# Reshaping a nanobody's interface with Avd

The target was the diversity-generating retroelement protein Avd, from Betaproteobacteria.

Target sequence: MNRPQGRGATALEKHYAFLLWLLPTLEQFPRGQKFLLGDRMQTAALLTMEALVEATYSRRPDAILNRANLDLEKLRVLCRLAHDLRHLDHRRYEFAARALDETGRLVGGWRKALQARTGDADGPE

Starting nanobody, numbered sequentially along the chain: QVQLVESGGGLVQAGGSLRLSCAASGRTLRYNPMGWFRQAPGKEREFVAAIISIFDFTYYADSVKGRFTISRDNAKNTVYLQMNSLKPEDTAVYYCAAIRPNDLDGKESNVLYWGQGTQVTVSS

Predicted structure:
């Protein structure tokens, strides 16, 4: 029904590419952190992916995309924590931060496009 | 069963420019970083530049920053290396490479597919 062309497919595609990097990277964390911090990072990343898929098929995608934004913010903070704990080196942290910022930008653009299509988000005159 | 075919190499005077091209054929490499390595006579092959095409993120060796620019044309499945301000020490065989998605270190051990190489010679 409201299958997005471009923005939604692009956001999902880029986040999928990020996951292809993230999951093997998390396997390299020390054993104690793999099942704590690594698990939280993986969860936030997968929840983001699931929300992007769900929003593609939803009649009311805005709330779902807001949830995806929150999970992206959690993931951004978790990546910074992993860096501060020396589980991600500088290059890996920089890549993650840039990739997550790009996904967030695309989700934001997706939300703006939906508001323009569904009529006036600016109710009162 | 991926083939990488380089072109654009040749002889150029110091200070000159060349643009290398690498066309990929076979299976899709949408998620693989693509890049360039080079090998001068008697030396080990070294990283030059890479692009993660899905993000347009680019990475360069310190020795080429500011002089070389990597780019990609997704419609043509082609990666380019624009080489400006060439120096005699840039003389090498340049190899196109497809790299594992989780590699950001620029190590050749993470290269999945190599091109055959194209010679670049910079005369003084």

All structures here were computer models of the nanobody with Avd, and all binding outcomes were predicted from them rather than measured.

## The CDR2 phenylalanines and CDR3

The first variant changed the nanobody's phenylalanine 57 to serine and aspartate 105 to serine, and it was predicted to diminish binding sharply. In the starting design, Phe57 in the CDR2 loop lay against Avd's Phe95, Arg98 and Ala99, while Asp105 in CDR3 formed a salt bridge with Avd's Arg92. Serine offers neither a broad nonpolar face nor a charge, so both losses may have mattered, though the variant could not be placed reliably. The starting design remained the parent, the best design so far.

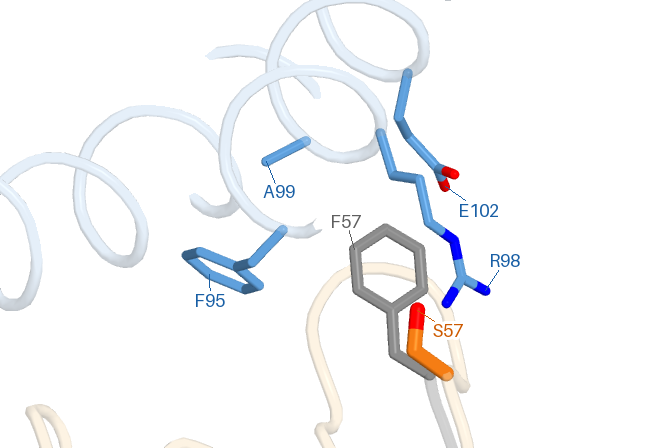
Phenylalanine 57 to serine, laid onto the parent's pose, with the old side chain gray, the new one orange, and Avd's Phe95, Arg98 and Ala99 blue. In every panel, a dashed line is a polar contact in that particular model; the text goes by what most predictions agree on, which may be fewer bonds.

Mutating phenylalanine 55 to aspartate and phenylalanine 57 to proline was also predicted to diminish binding greatly. The parent's Phe55 reached across Avd's helices, from Lys14, Ala17 and Phe18 to Phe95 and Ala99. No dependable complex emerged, but burying a carboxylate in that largely nonpolar patch would probably be costly, and proline may have distorted the loop.

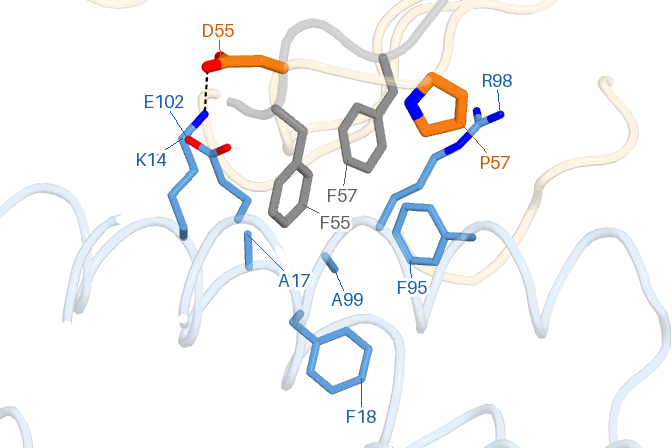
Phenylalanine 55 to aspartate and phenylalanine 57 to proline, near Avd's Phe18, Phe95 and Arg98.

With phenylalanine 57 changed to aspartate and proline 101 to isoleucine, predicted binding again fell steeply. The parent's Pro101, in CDR3, touched Avd's Leu20, a reasonable partner for isoleucine too. The variant's position was uncertain, but trading a ring for a charge beside Avd's Phe95 seemed the likelier problem.

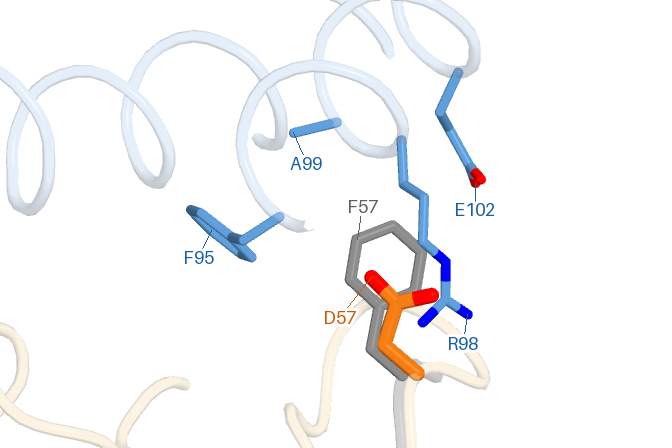
Phenylalanine 57 to aspartate, overlaid on the parent's pose beside Avd's Phe95, Arg98 and Ala99.

Phenylalanine 55 to isoleucine, paired with proline 101 to isoleucine, was predicted to boost binding. The nanobody's Ile55 gave up Avd's Lys14, Ala17 and Phe18, kept Phe95 and Ala99, and added Arg98 and Glu102. In CDR3, Ile101 stayed against Avd's Leu20.

Neighbors shifted too: the nanobody's Ile54 traded Avd's Glu13 for Phe95, and its Phe57 gained Avd's Arg91 and Glu94. Both new side chains were hydrophobic, which plausibly suited these surfaces, but neither could be credited alone. This variant became the parent.

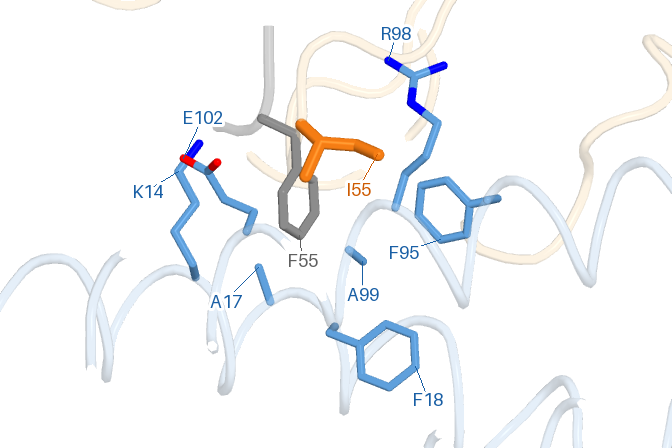
Phenylalanine 55 to isoleucine, among Avd's Lys14, Phe18, Phe95 and Glu102.

## CDR3, CDR1 and the surface around Avd's Leu20 and Trp21

Changing leucine 104 to lysine and aspartate 105 to glutamate was predicted to diminish binding severely. The parent's Leu104 nestled among Avd's Trp21, Arg91, Arg92 and Phe95, with a backbone hydrogen bond to Arg91. Lysine would bring a positive charge close to those arginines, and the longer glutamate might have strained the salt bridge to Avd's Arg92. The model gave no trustworthy arrangement in which to check either idea.

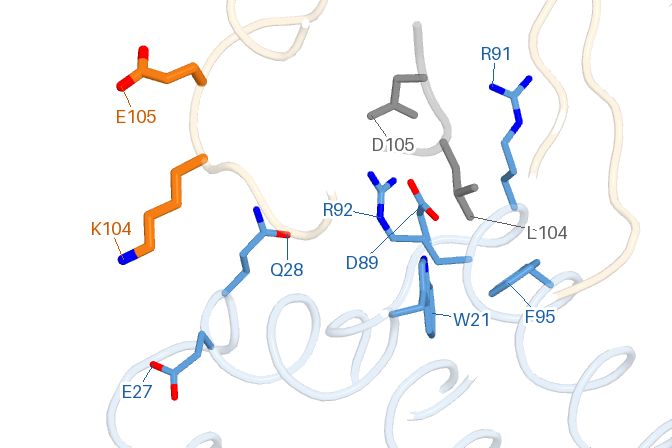
Leucine 104 to lysine and aspartate 105 to glutamate, laid onto the parent's pose near Avd's Trp21, Arg91 and Arg92.

A variant carrying tyrosine 31 to phenylalanine and aspartate 103 to asparagine showed greatly diminished predicted binding. In the parent, Tyr31 of CDR1 rested on Avd's Ala17 and Leu20, while Asp103 of CDR3 only grazed Avd's Arg92. The variant had no well-defined placement, and those contacts did not explain why removing a hydroxyl and a charge cost so much.

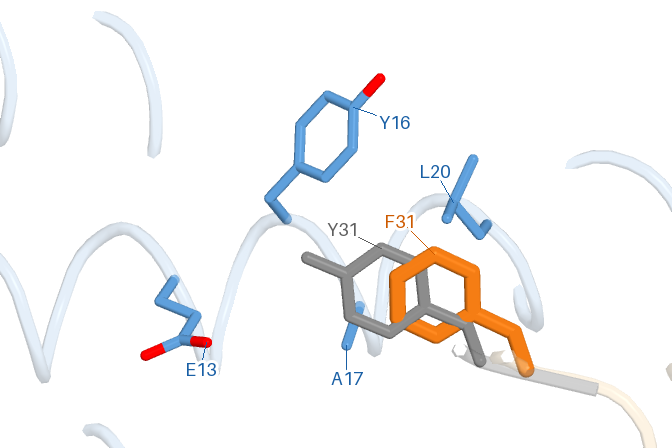
Tyrosine 31 to phenylalanine, beside Avd's Glu13, Tyr16, Ala17 and Leu20.

Returning isoleucine 55 to phenylalanine while changing asparagine 102 to aspartate was predicted to boost binding. The restored ring recovered Avd's Lys14, Ala17 and Phe18, and the nanobody's Ile54 moved back to Avd's Glu13 and Lys14. In CDR3, Asp102 touched Avd's Pro24 as asparagine had, and Asp105 gained a salt bridge to Avd's Arg91.

The ring's wider reach may have helped, as may extra negative charge on a loop facing arginines. This became the parent, differing from the start only by Ile101 and Asp102, so those CDR3 mutations together accounted for the predicted gain so far.

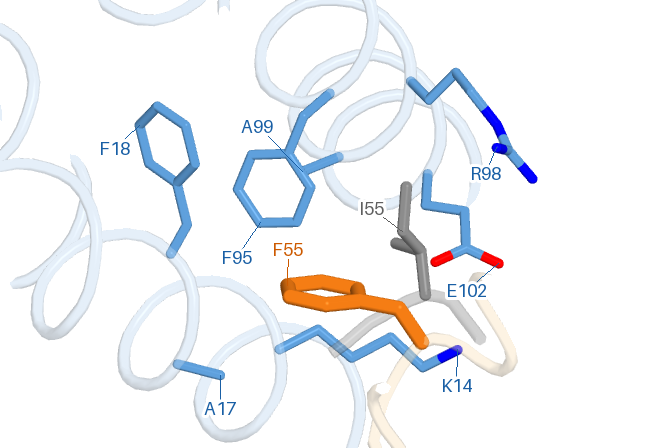
Isoleucine 55 to phenylalanine, among Avd's Lys14, Ala17, Phe18 and Phe95.

## The patch between Avd's Ala17 and Phe95

Tyrosine 31 to glutamine with phenylalanine 55 to leucine was predicted to diminish binding heavily. This parent's Tyr31 covered Avd's Tyr16, Ala17 and Leu20, and its Phe55 spanned the helices. No convincing complex was found, perhaps because losing both rings left too little nonpolar surface over Avd's Ala17.

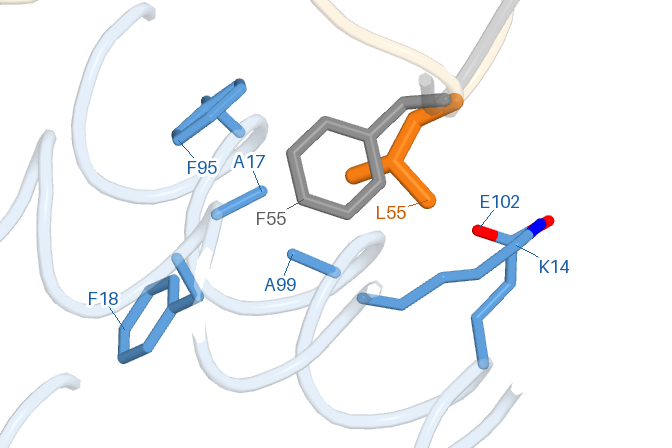
Phenylalanine 55 to leucine, superimposed on the parent's pose near Avd's Ala17, Phe18 and Phe95.

When phenylalanine 55 went to arginine and phenylalanine 57 to tryptophan, predicted binding dropped sharply. Both parent rings leaned on Avd's Phe95 and Ala99. Arginine would put a positive charge near Avd's Lys14, and tryptophan may have been too bulky, although the model could not settle on where this variant sat.

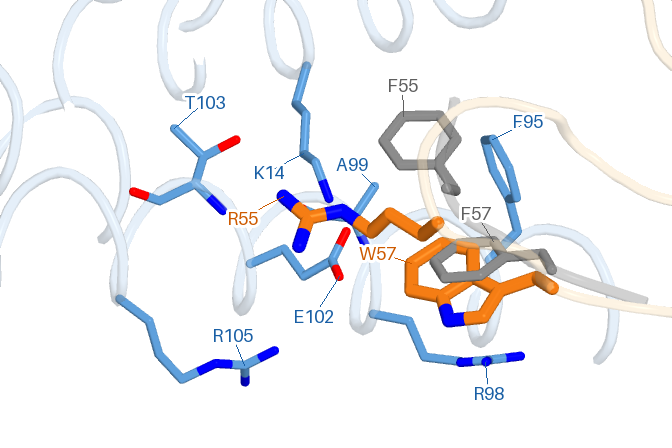
Phenylalanine 55 to arginine and phenylalanine 57 to tryptophan, laid onto the parent's pose by Avd's Lys14, Phe95 and Arg98.

Combining tyrosine 31 to phenylalanine with isoleucine 54 to proline was predicted to diminish binding. The nanobody's Phe31 still met Avd's Tyr16, Ala17 and Leu20, and its Pro54 still met Avd's Glu13, Lys14 and Ala17. The contacts therefore offered no explanation, leaving the missing hydroxyl or a more constrained CDR2 backbone as possibilities.

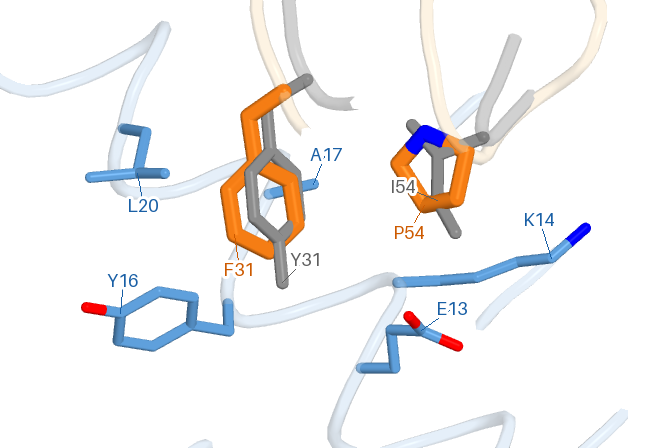
Tyrosine 31 to phenylalanine and isoleucine 54 to proline, along Avd's Glu13, Lys14, Ala17 and Leu20.

Isoleucine 54 to threonine, together with leucine 104 to isoleucine, likewise diminished predicted binding. The nanobody's smaller, more polar Thr54 kept Avd's Ala17 and made a backbone hydrogen bond to Lys14, but no longer pressed against Glu13 or Lys14. Its Ile104 held on to Avd's Arg91, Arg92 and Phe95 but lost Trp21, suggesting that side-chain shape mattered there as well as hydrophobicity.

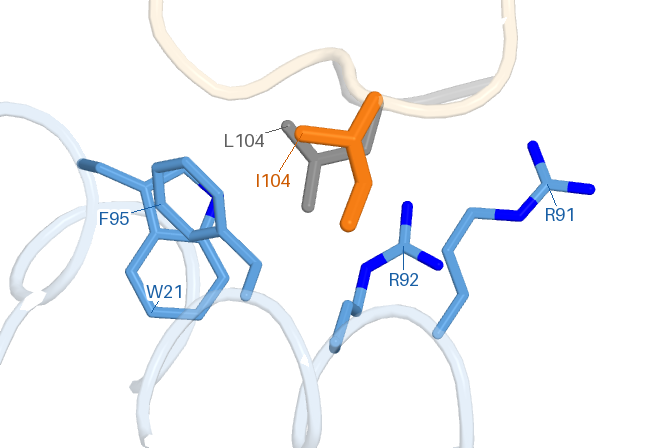
Leucine 104 to isoleucine, among Avd's Trp21, Arg91, Arg92 and Phe95.

A large loss of binding was predicted for isoleucine 54 to proline with phenylalanine 57 to leucine. In the parent, Ile54 adjoined Avd's Glu13, Lys14 and Ala17, while the Phe57 ring covered Avd's Phe95, Arg98 and Ala99. The new contacts could not be established, but shrinking both side chains may have loosened CDR2 on both helices at once.

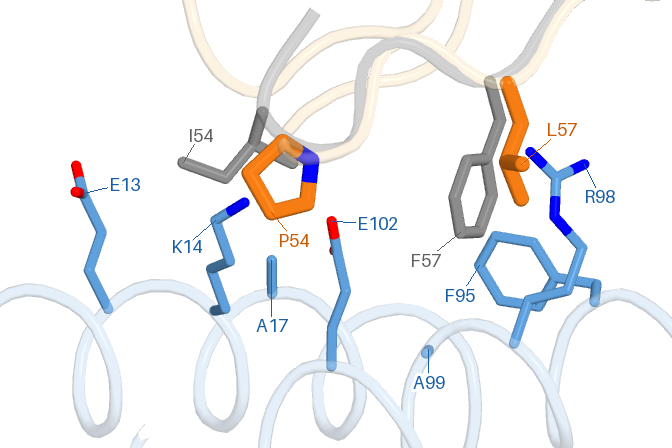
Isoleucine 54 to proline and phenylalanine 57 to leucine, overlaid on the parent's pose near Avd's Lys14, Ala17, Phe95 and Arg98.

Mutating tyrosine 31 to serine and isoleucine 52 to valine was predicted to diminish binding drastically. Serine could hardly replace the ring over Avd's Tyr16, Ala17 and Leu20, and valine shortened a CDR2 side chain that had reached Avd's Phe95. Lost nonpolar contact was a plausible cause, though the variant's orientation remained unresolved.

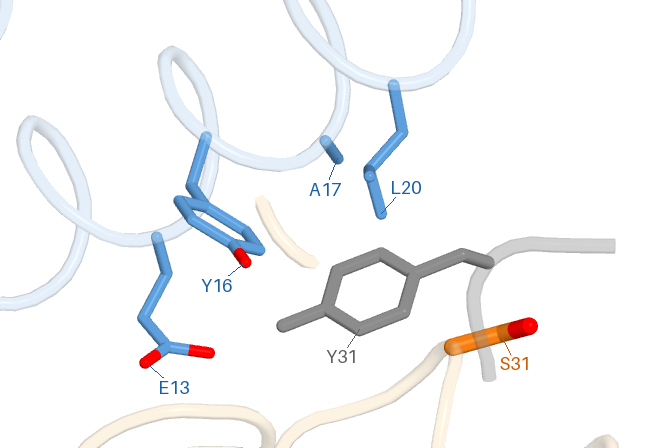
Tyrosine 31 to serine, beside Avd's Tyr16, Ala17 and Leu20.

## The edges at Avd's Glu13 and Arg91

Isoleucine 54 to phenylalanine, along with tyrosine 59 to tryptophan, was predicted to boost binding. The nanobody's Phe54 kept Avd's Glu13, Lys14 and Ala17 and added a backbone hydrogen bond to Lys14. Further along CDR2, Tyr59 had only brushed Avd's Phe95, whereas Trp59 lay against Avd's Arg91.

The nanobody's Tyr31 also lost Avd's Tyr16 but gained a hydrogen bond to Glu13, and its Phe57 reached Avd's Arg91 and Glu94. Broad rings sit well against lysine and arginine side chains, which may explain the joint benefit. Both mutations were carried into the new parent.

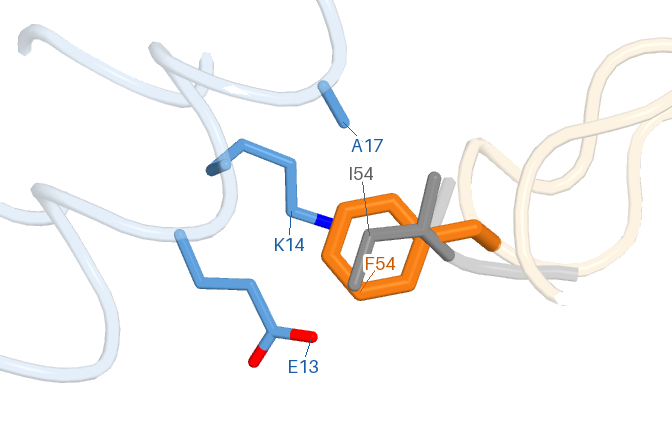
Isoleucine 54 to phenylalanine, beside Avd's Glu13, Lys14 and Ala17.

Changing arginine 30 to serine and phenylalanine 55 to valine was predicted to diminish binding. In CDR1, Ser30 lost arginine's salt bridge to Avd's Glu13 and found no lasting partner. The nanobody's Val55 kept Avd's Phe95 and Ala99 and gained Glu102, but let go of Lys14, Ala17 and Phe18. Isoleucine had shifted similarly in a favorable variant, so valine's smaller size or the missing salt bridge may have made the difference.

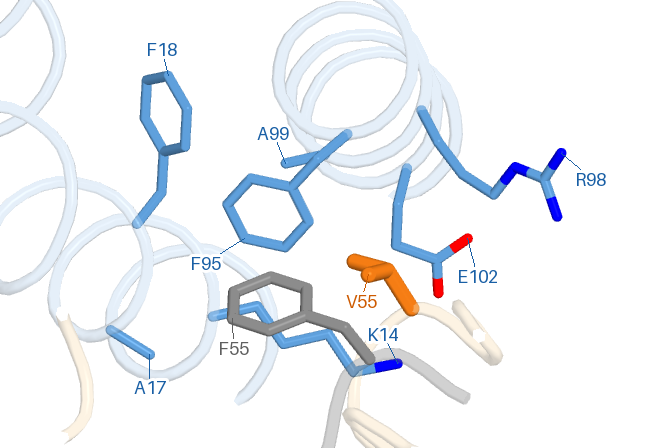
Phenylalanine 55 to valine, among Avd's Lys14, Phe18, Phe95 and Glu102.

## The whole interface

The best design overall carried isoleucine 54 to phenylalanine, tyrosine 59 to tryptophan, proline 101 to isoleucine and asparagine 102 to aspartate. Together they were predicted to boost binding greatly over the start, with a confidently modeled interface.

Final nanobody: QVQLVESGGGLVQAGGSLRLSCAASGRTLRYNPMGWFRQAPGKEREFVAAIISFFDFTWYADSVKGRFTISRDNAKNTVYLQMNSLKPEDTAVYYCAAIRIDDLDGKESNVLYWGQGTQVTVSS

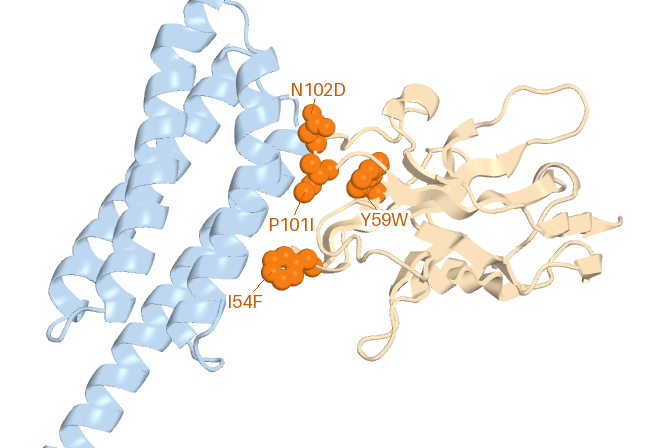
The final complex, with Avd pale blue, the nanobody pale orange and the side chains that differ from the start as orange spheres.

The predictions favored a binder that laid aromatic rings across Avd's helices: Tyr31 and Phe54 near Avd's Glu13 and Ala17, Phe55 between Avd's Phe18 and Phe95, and Phe57 and Trp59 toward Avd's Arg91. Aliphatic side chains completed the surface, with the binder's Ile52, Ile101 and Leu104 meeting Avd's Phe95, Leu20 and Trp21, respectively. Charges fitted at the edges, where the binder's Arg30 paired with Avd's Glu13, its Asp105 paired with Avd's Arg91 and Arg92, and its Asp102 sat by Avd's Pro24.

Because mutations came in pairs, lessons about single positions remained tentative. Still, the predictions disfavored every variant that replaced the binder's Tyr31, Phe57, Leu104 or Asp105, while position 55 could accept isoleucine as well as phenylalanine. They argued for keeping the center large and hydrophobic, and for avoiding charges at binder positions 55, 57 and 104, prolines in CDR2, and small polar side chains in place of the rings.